A minibinder against a DUF3052 domain-containing protein from Azospirillum

The binder covered a patch of helix and adjoining loops on a DUF3052 domain-containing protein from an unclassified Azospirillum. All structures and binding outcomes here came from prediction, and none from measurement.

Target sequence: MPDTLPETLLLTPGTRARLIGLPKSLAPLFEPLPPGVHLNESGAEPAGWLMLFAKDRPALDAFATVAVSEVAYDGVLWIAHREDHLPADTVRQAMEPFGFDAVAAAPLTEAWMALRFRPKERVAPEI

Starting binder, 63 residues: SEARELARAYRRVRREIRELAREYRKQGNLPREIFIFNFRGRVVMEAEIYDGGFFLYAFWDDD

Predicted structure:
């Protein structure tokens, strides 16, 4: 039984969600939003769910600080990328100085993948 | 760089749109308005103010 894209991305009802850098061609992926999802409504409060679309390394370097500052502590943080423009290992490296480890991946389209990050202290080092 | 300028512009626009939405709410004026922001000749952000809040999308070129 396949999950819907919101379910795969952990985007749940009642969530304060934020999209940064969304390419126009990908807008349909997020329409309609799940019931009770509030996209960018709570201006000052941190987002419980955030996805940053990084087209390349300069964009990731510039916007990672924005994404980390806008997502709630241990909220759902996704970095969307295309492997041939911005390899997954490069995304992992870029997020290391912020203290984040990749914990999951999800496809968005044929070209775009998303990596989910958590603060290192929230990632269990062993089972 | 252009990416850093866009990041700063995003933070500024977001702050301004949030303040405008709050002002509309205080005045009892609840229009639904859409704002388009250009950067170097292309649309890079779109804001929608509605009663109780706002949406802000940021767009980049695919290439």
């Amino acid at each position: 039984m396949p999950d819907t894209l919101p379910e795969t991305l952990l985007l749940t009802p009642g969530t304060r969600a934020r999209l940064i850098g969304l390419p126009k061609s990908l807008a349909p992926l997020f329409e309609p939003l799940p019931p009770g999802v509030h996209l960018n409504e709570s201006g000052a409060e941190p987002a419980g769910w955030l996805m940053l679309f990084a087209k390349d390394r300069p964009a990731l370097d510039a916007f990672a600080t924005v994404a980390v500052s806008e997502v709630a502590y241990d909220g759902v943080l996704w970095i969307a990328h295309r492997e041939d423009h911005l390899p997954a290992d490069t995304v992992r490296q870029a997020m290391e100085p912020f203290g984040f480890d990749a914990v999951a991946a999800a496809p968005l389209t044929e070209a775009w993948m998303a990596l989910r990050f958590r603060p290192k202290e929230r990632v269990a080092p062993e089972i | 760089s252009e990416a850093r300028e866009l990041a700063r512009a995003y933070r500024r626009v977001r702050r301004e749109i949030r303040e405008l939405a709050r002002e509309y709410r205080k005045q009892g004026n609840l229009p639904r308005e859409i704002f388009i922001f250009n950067f170097r000749g292309r649309v890079v952000m779109e804001a929608e103010i509605y009663d109780g809040g706002f949406f802000l999308y940021a767009f980049w070129d695919d290439d």

Initially, the binder's first helix lay against target Pro58, Ala62, Phe63, Val66, Ser69 and Glu70, with binder Tyr10 packed among Phe63, Val66 and Glu70. Its third strand ran past target Leu39 and Glu41 and along the loop from Gly21 to Lys24. Every substitution below was made in the binder and compared with the working design, the best one up to that point.

Step 1. Introducing Gly53Arg + Phe54Ala gave a large improvement in predicted binding. Gly53 had only grazed target Glu41, whereas the arginine formed a salt bridge with it and hydrogen-bonded to target His38. Phe54 had made little contact, and the alanine formed a backbone hydrogen bond with target Ser42. Charge pairing and a closer fit of the strand probably helped, though their shares could not be separated. This became the working design.

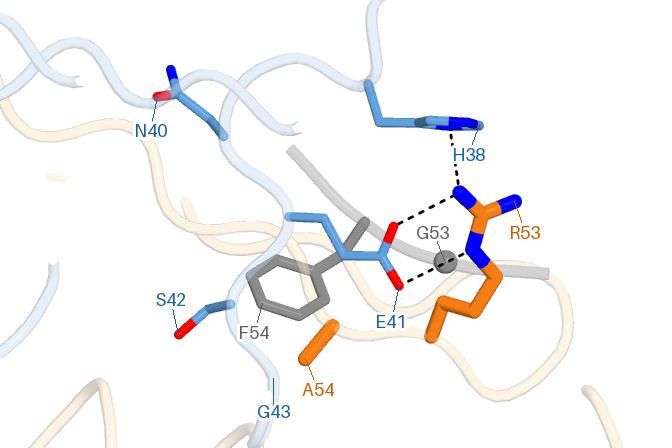
Gly53Arg and Phe54Ala beside target His38 and Asn40 to Gly43, with old side chains gray, new ones orange and target residues blue. The close-ups each come from a single predicted structure, whose polar contacts are dashed; a bond that most other predictions lack is treated as absent in the text.

Step 2. Bearing Arg18Gln + Trp60Arg, the binder was predicted to bind less strongly. Gln18 kept the contacts with target Ser42 and Gly43 while removing a positive charge near the target's own Arg18. Arg60 made a backbone hydrogen bond to target Leu22 but lacked the tryptophan's packing on Gly21 and Phe63. Losing that nonpolar contact may have outweighed any relief of repulsion. The pair was dropped.

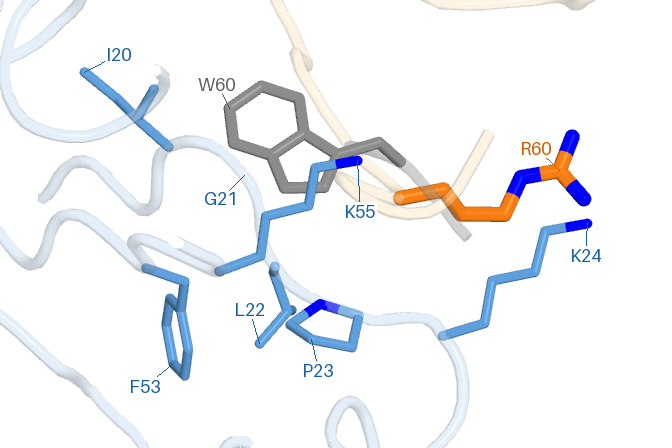
Trp60Arg near target Ile20 to Lys24, Phe53 and Lys55.

Step 3. Ala54Leu + Tyr57Phe raised a flag for a large predicted affinity loss. Leu54 kept the backbone bond to target Ser42 and added packing there, while Phe57 touched target Leu39 as well as Asn40. Binder Arg18, however, stopped packing on Ser42 and Gly43, so the larger residue at 54 may have crowded it. Neither substitution was kept.

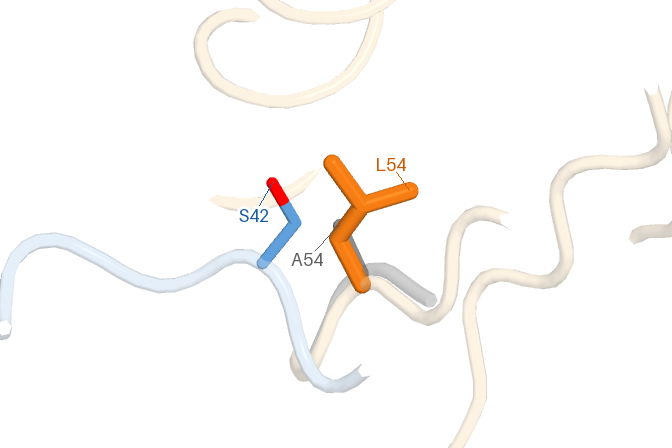
Ala54Leu beside target Ser42.

Step 4. The effect of Leu6Ile + Phe59Tyr on predicted binding, judged against the working design, was a large reduction. Ile6 added target Ala62 to its Phe63 contact, and Tyr59 added Gly21 to its Lys24 contact. Meanwhile binder Ala7 left Ala62 and Phe63, and binder Ala3 moved off Pro58. Isoleucine branches close to the backbone and may have reseated the helix, but it was not tested alone. The working design stood.

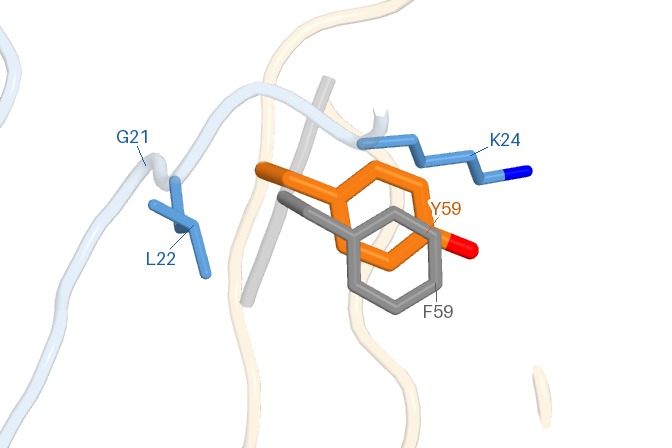
Phe59Tyr near target Gly21, Leu22 and Lys24.

Step 5. Introducing Arg14Tyr + Ala58Gly brought a steep decline in predicted binding. Tyr14 packed on target Arg18, Ser42 and Glu70 and made new hydrogen bonds, but gave up the salt bridge to Glu70. Gly58 lost the alanine's backbone bonds to target Gly21 and Leu22, plausibly because glycine makes a strand more flexible. Either loss could have mattered, and both substitutions were discarded.

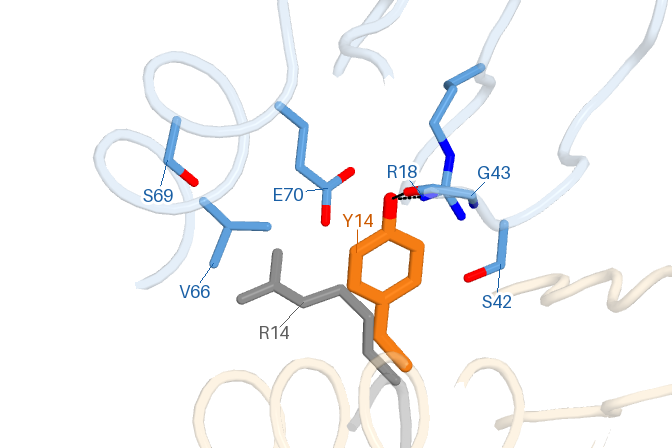
Arg14Tyr among target Arg18, Ser42, Gly43, Val66, Ser69 and Glu70.

Step 6. With Arg53Ile + Leu56Tyr, the binder was expected to bind far less strongly. Ile53 still rested on target Glu41, but a hydrocarbon side chain could supply neither the salt bridge nor the hydrogen bond to His38. Tyr56 merely preserved the backbone pairing with target Asn40. The missing polar contacts offered the readiest explanation, and the pair was set aside.

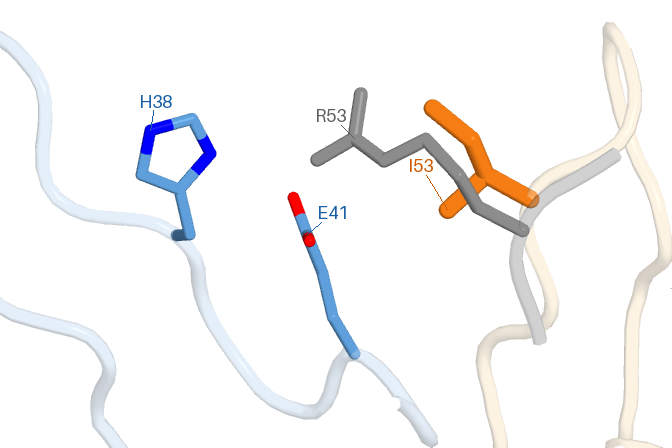
Arg53Ile beside target His38 and Glu41.

Step 7. Leu56Asn + Asp61Gln was flagged as a predicted affinity loss. Asn56 retained the pairing with target Asn40 and added a backbone hydrogen bond to Ser42. In the binder's final loop, Gln61 exchanged a salt bridge with target Lys24 for hydrogen bonds to the backbone of target Phe53 and Lys55. These neutral bonds may have been a poor trade for the charge pair. Nothing was carried forward.

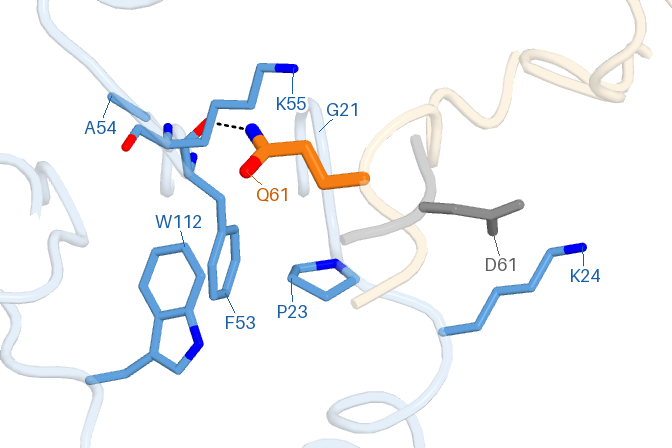
Asp61Gln near target Gly21, Pro23, Lys24, Phe53 to Lys55 and Trp112.

Step 8. Against the working design, Tyr10Asn + Ala58Asp sharply reduced predicted binding. The complex could not be modelled with confidence, so the new contacts were unknown. Tyr10 had packed on target Ile20, Phe63, Val66 and Glu70 and hydrogen-bonded to Glu70, while Ala58 had paired with Gly21 and Leu22. A short amide and a negative charge were probably ill suited to this largely nonpolar area. Both were dropped.

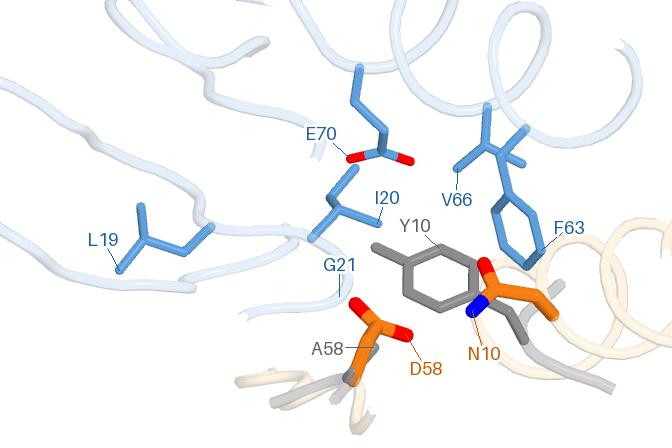
Tyr10Asn and Ala58Asp with target Leu19 to Gly21, Phe63, Val66 and Glu70.

Step 9. Introducing Ala7Trp + Ala58Thr produced a large decline in predicted binding. Again no reliable arrangement of the two proteins emerged. Ala7 had sat against target Ala62 and Phe63, where a tryptophan may not have had room. Threonine's branched, polar side chain might also have disturbed the pairing with target Gly21 and Leu22. The working design was unchanged.

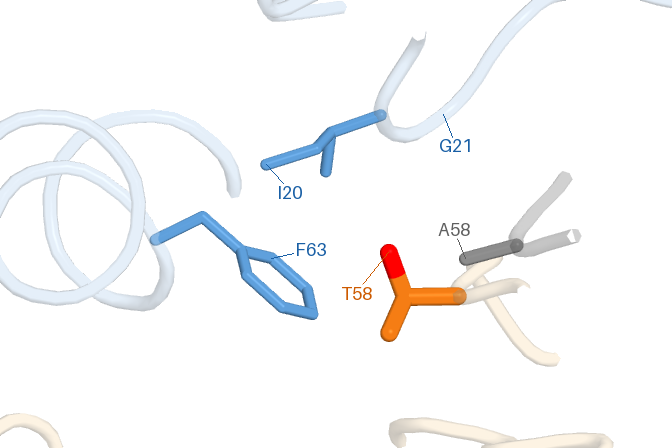
Ala58Thr near target Ile20, Gly21 and Phe63.

Step 10. Carrying Phe55Met + Asp61Ser, the binder bound less strongly in the prediction. Met55 touched only target Glu41, where the flat ring had covered Asn40 too. Ser61 lost the salt bridge to target Lys24 and found no lasting partner. As in step 7, removing this charge accompanied a loss, though a second substitution again clouded the cause. Neither was kept.

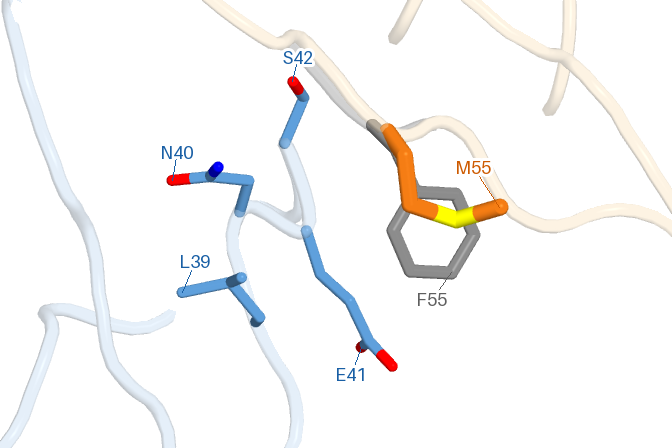
Phe55Met beside target Leu39 to Ser42.

Step 11. Tyr10Met + Phe55Gln drew a flag for a large loss of predicted affinity. The placement of the binder was too uncertain to yield contacts. Gone were the ring that had spanned target Ile20, Phe63, Val66 and Glu70, its hydroxyl, and the ring over target Asn40 and Glu41. Together with step 8, this suggested that position 10 benefited from an aromatic side chain. The pair was discarded.

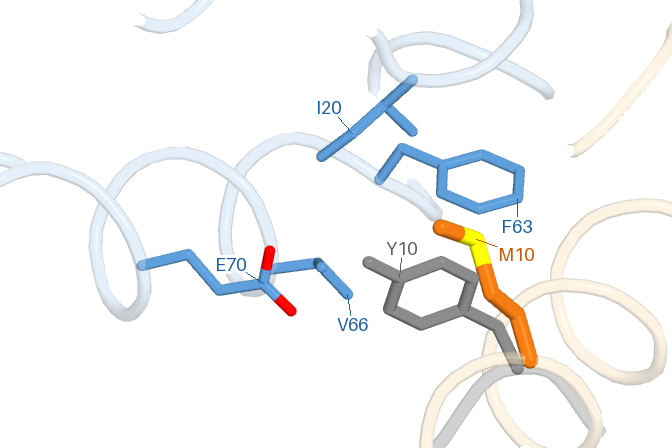
Tyr10Met among target Ile20, Phe63, Val66 and Glu70.

Step 12. The predicted effect of Arg14Asp + Val43Ala was a reduction in binding. Asp14 formed a salt bridge with target Arg18 and hydrogen bonds with Ser42, but placed a negative charge near Glu70, the arginine's former partner. That exchange appeared unfavorable. Binder position 43 had no persistent target contact before or after, so any effect there was probably indirect. The working design stood.

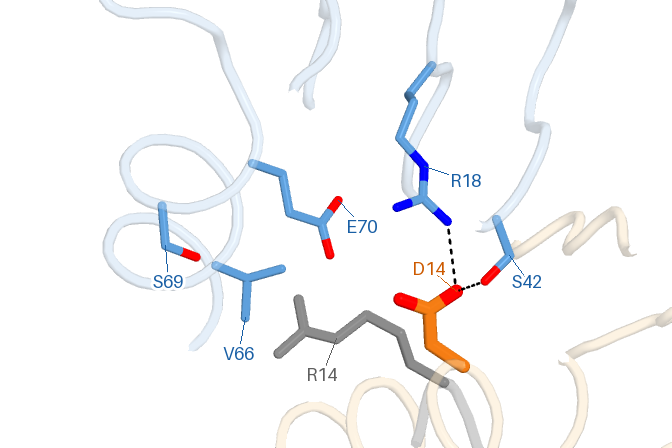
Arg14Asp among target Arg18, Ser42, Val66, Ser69 and Glu70.

Step 13. Introducing Leu6Ala + Arg18Gln led to a large decline in predicted binding. Ala6 still touched target Phe63, though with less nonpolar surface to offer. Gln18 kept its Ser42 contacts but lost the hydrogen bond to the target Gly43 backbone, and binder Tyr10 left Ile20. The helix may have fitted less snugly, and as in step 2, easing the repulsion with target Arg18 brought no net benefit. Both were dropped.

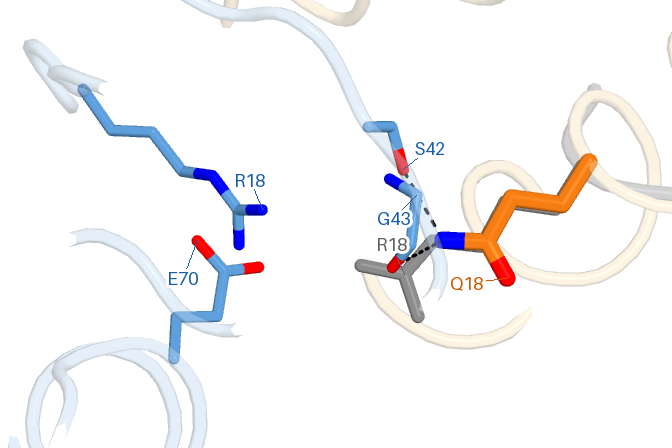
Arg18Gln near target Arg18, Ser42, Gly43 and Glu70.

Step 14. Bearing Ala58Leu + Phe59Tyr, the binder was predicted to bind far more strongly. Leu58 kept the backbone bonds to target Gly21 and Leu22 and reached Phe63, while Tyr59 packed on Leu22 instead of Lys24. Binder Trp60 left Gly21 and Phe63, packed on Pro23 and paired with the Leu22 backbone. Leucine probably filled nonpolar space that alanine could not. Tyr59 had also featured in the decline at step 4, so its contribution remained uncertain. This became the working design.

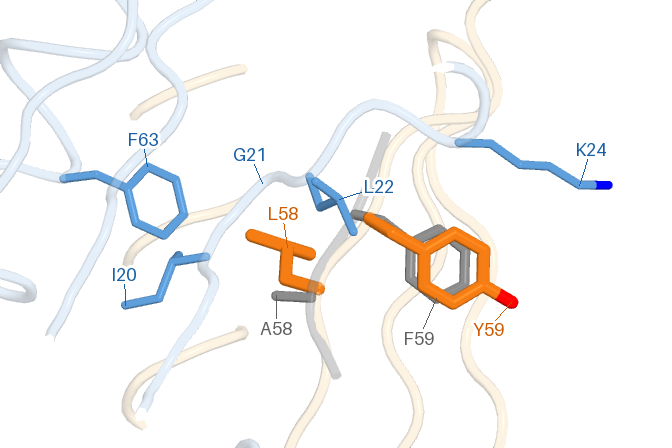
Ala58Leu and Phe59Tyr with target Ile20 to Leu22, Lys24 and Phe63.

Step 15. Leu56Met + Asp62Glu was flagged as a large predicted affinity loss. Asp62 had hydrogen-bonded to the backbone of target Lys24 and Ser25 and to the Ser25 side chain, whereas Glu62 kept only the packing on Pro23. Its extra carbon probably put the carboxylate out of position. Met56 gained packing on target Ser42 but lost part of the backbone bonding to Asn40. Neither was kept.

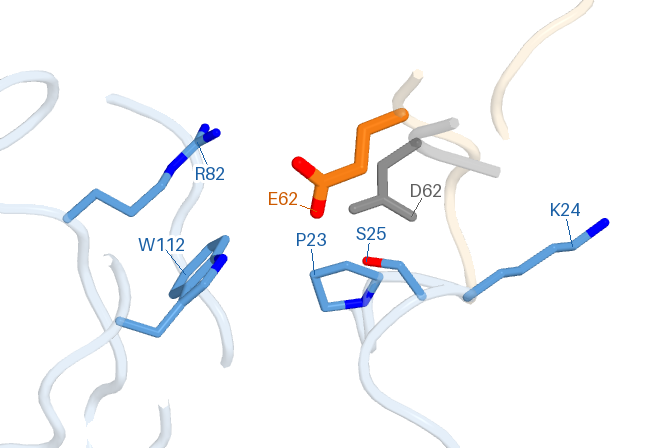
Asp62Glu near target Pro23 to Ser25, Arg82 and Trp112.

Step 16. Judged against the working design, Ala54Tyr + Leu58Tyr greatly reduced predicted binding. Both tyrosines kept their backbone bonds and added contacts, Tyr54 with target Ser42 and Gly43, and Tyr58 with target Ile20 and Gly21. Binder Arg18 lost its hold on Ser42, echoing step 3. Crowding by the rings was plausible, but the contacts alone did not explain so large a drop. The pair was discarded.

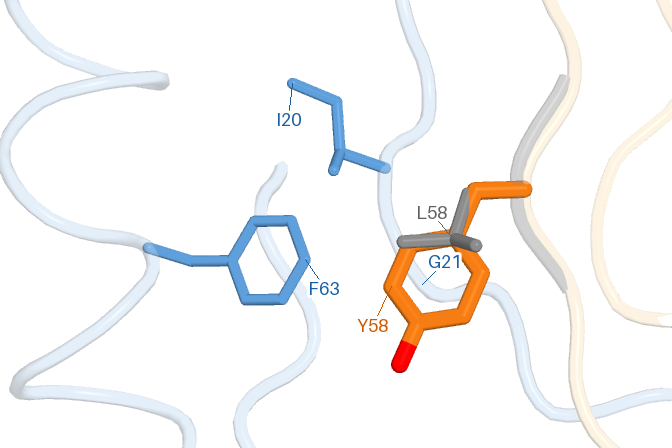
Leu58Tyr beside target Ile20, Gly21 and Phe63.

The best design overall came from step 14 and carried Gly53Arg + Phe54Ala + Ala58Leu + Phe59Tyr. Its interface was modelled with confidence, and its predicted binding was far better than that of the starting binder.

Final binder: SEARELARAYRRVRREIRELAREYRKQGNLPREIFIFNFRGRVVMEAEIYDGRAFLYLYWDDD

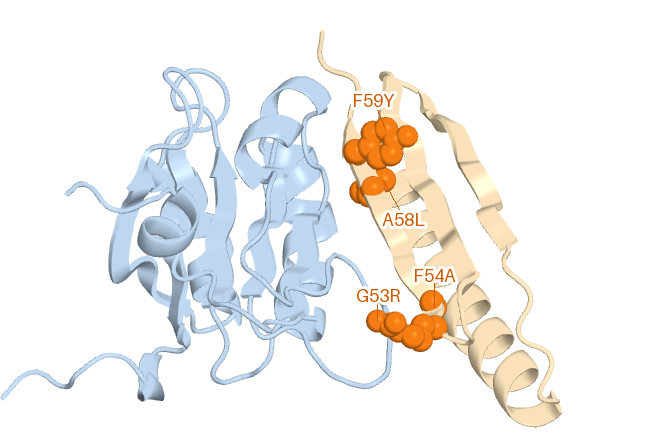
The whole final complex, with the target pale blue, the binder pale orange and side chains that differ from the start as orange spheres.

Because substitutions came in pairs, preferences at single positions remained inferences. On the binder's helix, the predictions favored Leu6, a small Ala7 and an aromatic Tyr10 over the nonpolar patch around target Phe63, with Arg14 pairing with target Glu70 and Arg18 reaching target Ser42 and Gly43.

Along the binder's strand, they favored backbone pairing with target Gly21, Leu22, Asn40 and Ser42. The preferred side chains were a positive Arg53 facing target Glu41, a small Ala54, an aromatic Phe55, Leu56, and a medium-sized nonpolar Leu58 against target Phe63. Aromatic residues at 59 and 60 and short acidic ones at 61 and 62 suited the target loop from Leu22 to Ser25.

The predictions argued against bulk at binder positions 7 and 54, against glycine, polar residues or tyrosine at 58, against lengthening Asp62, and against giving up the Tyr10 ring or the salt bridges to target Glu41 and Glu70, even in exchange for new contacts.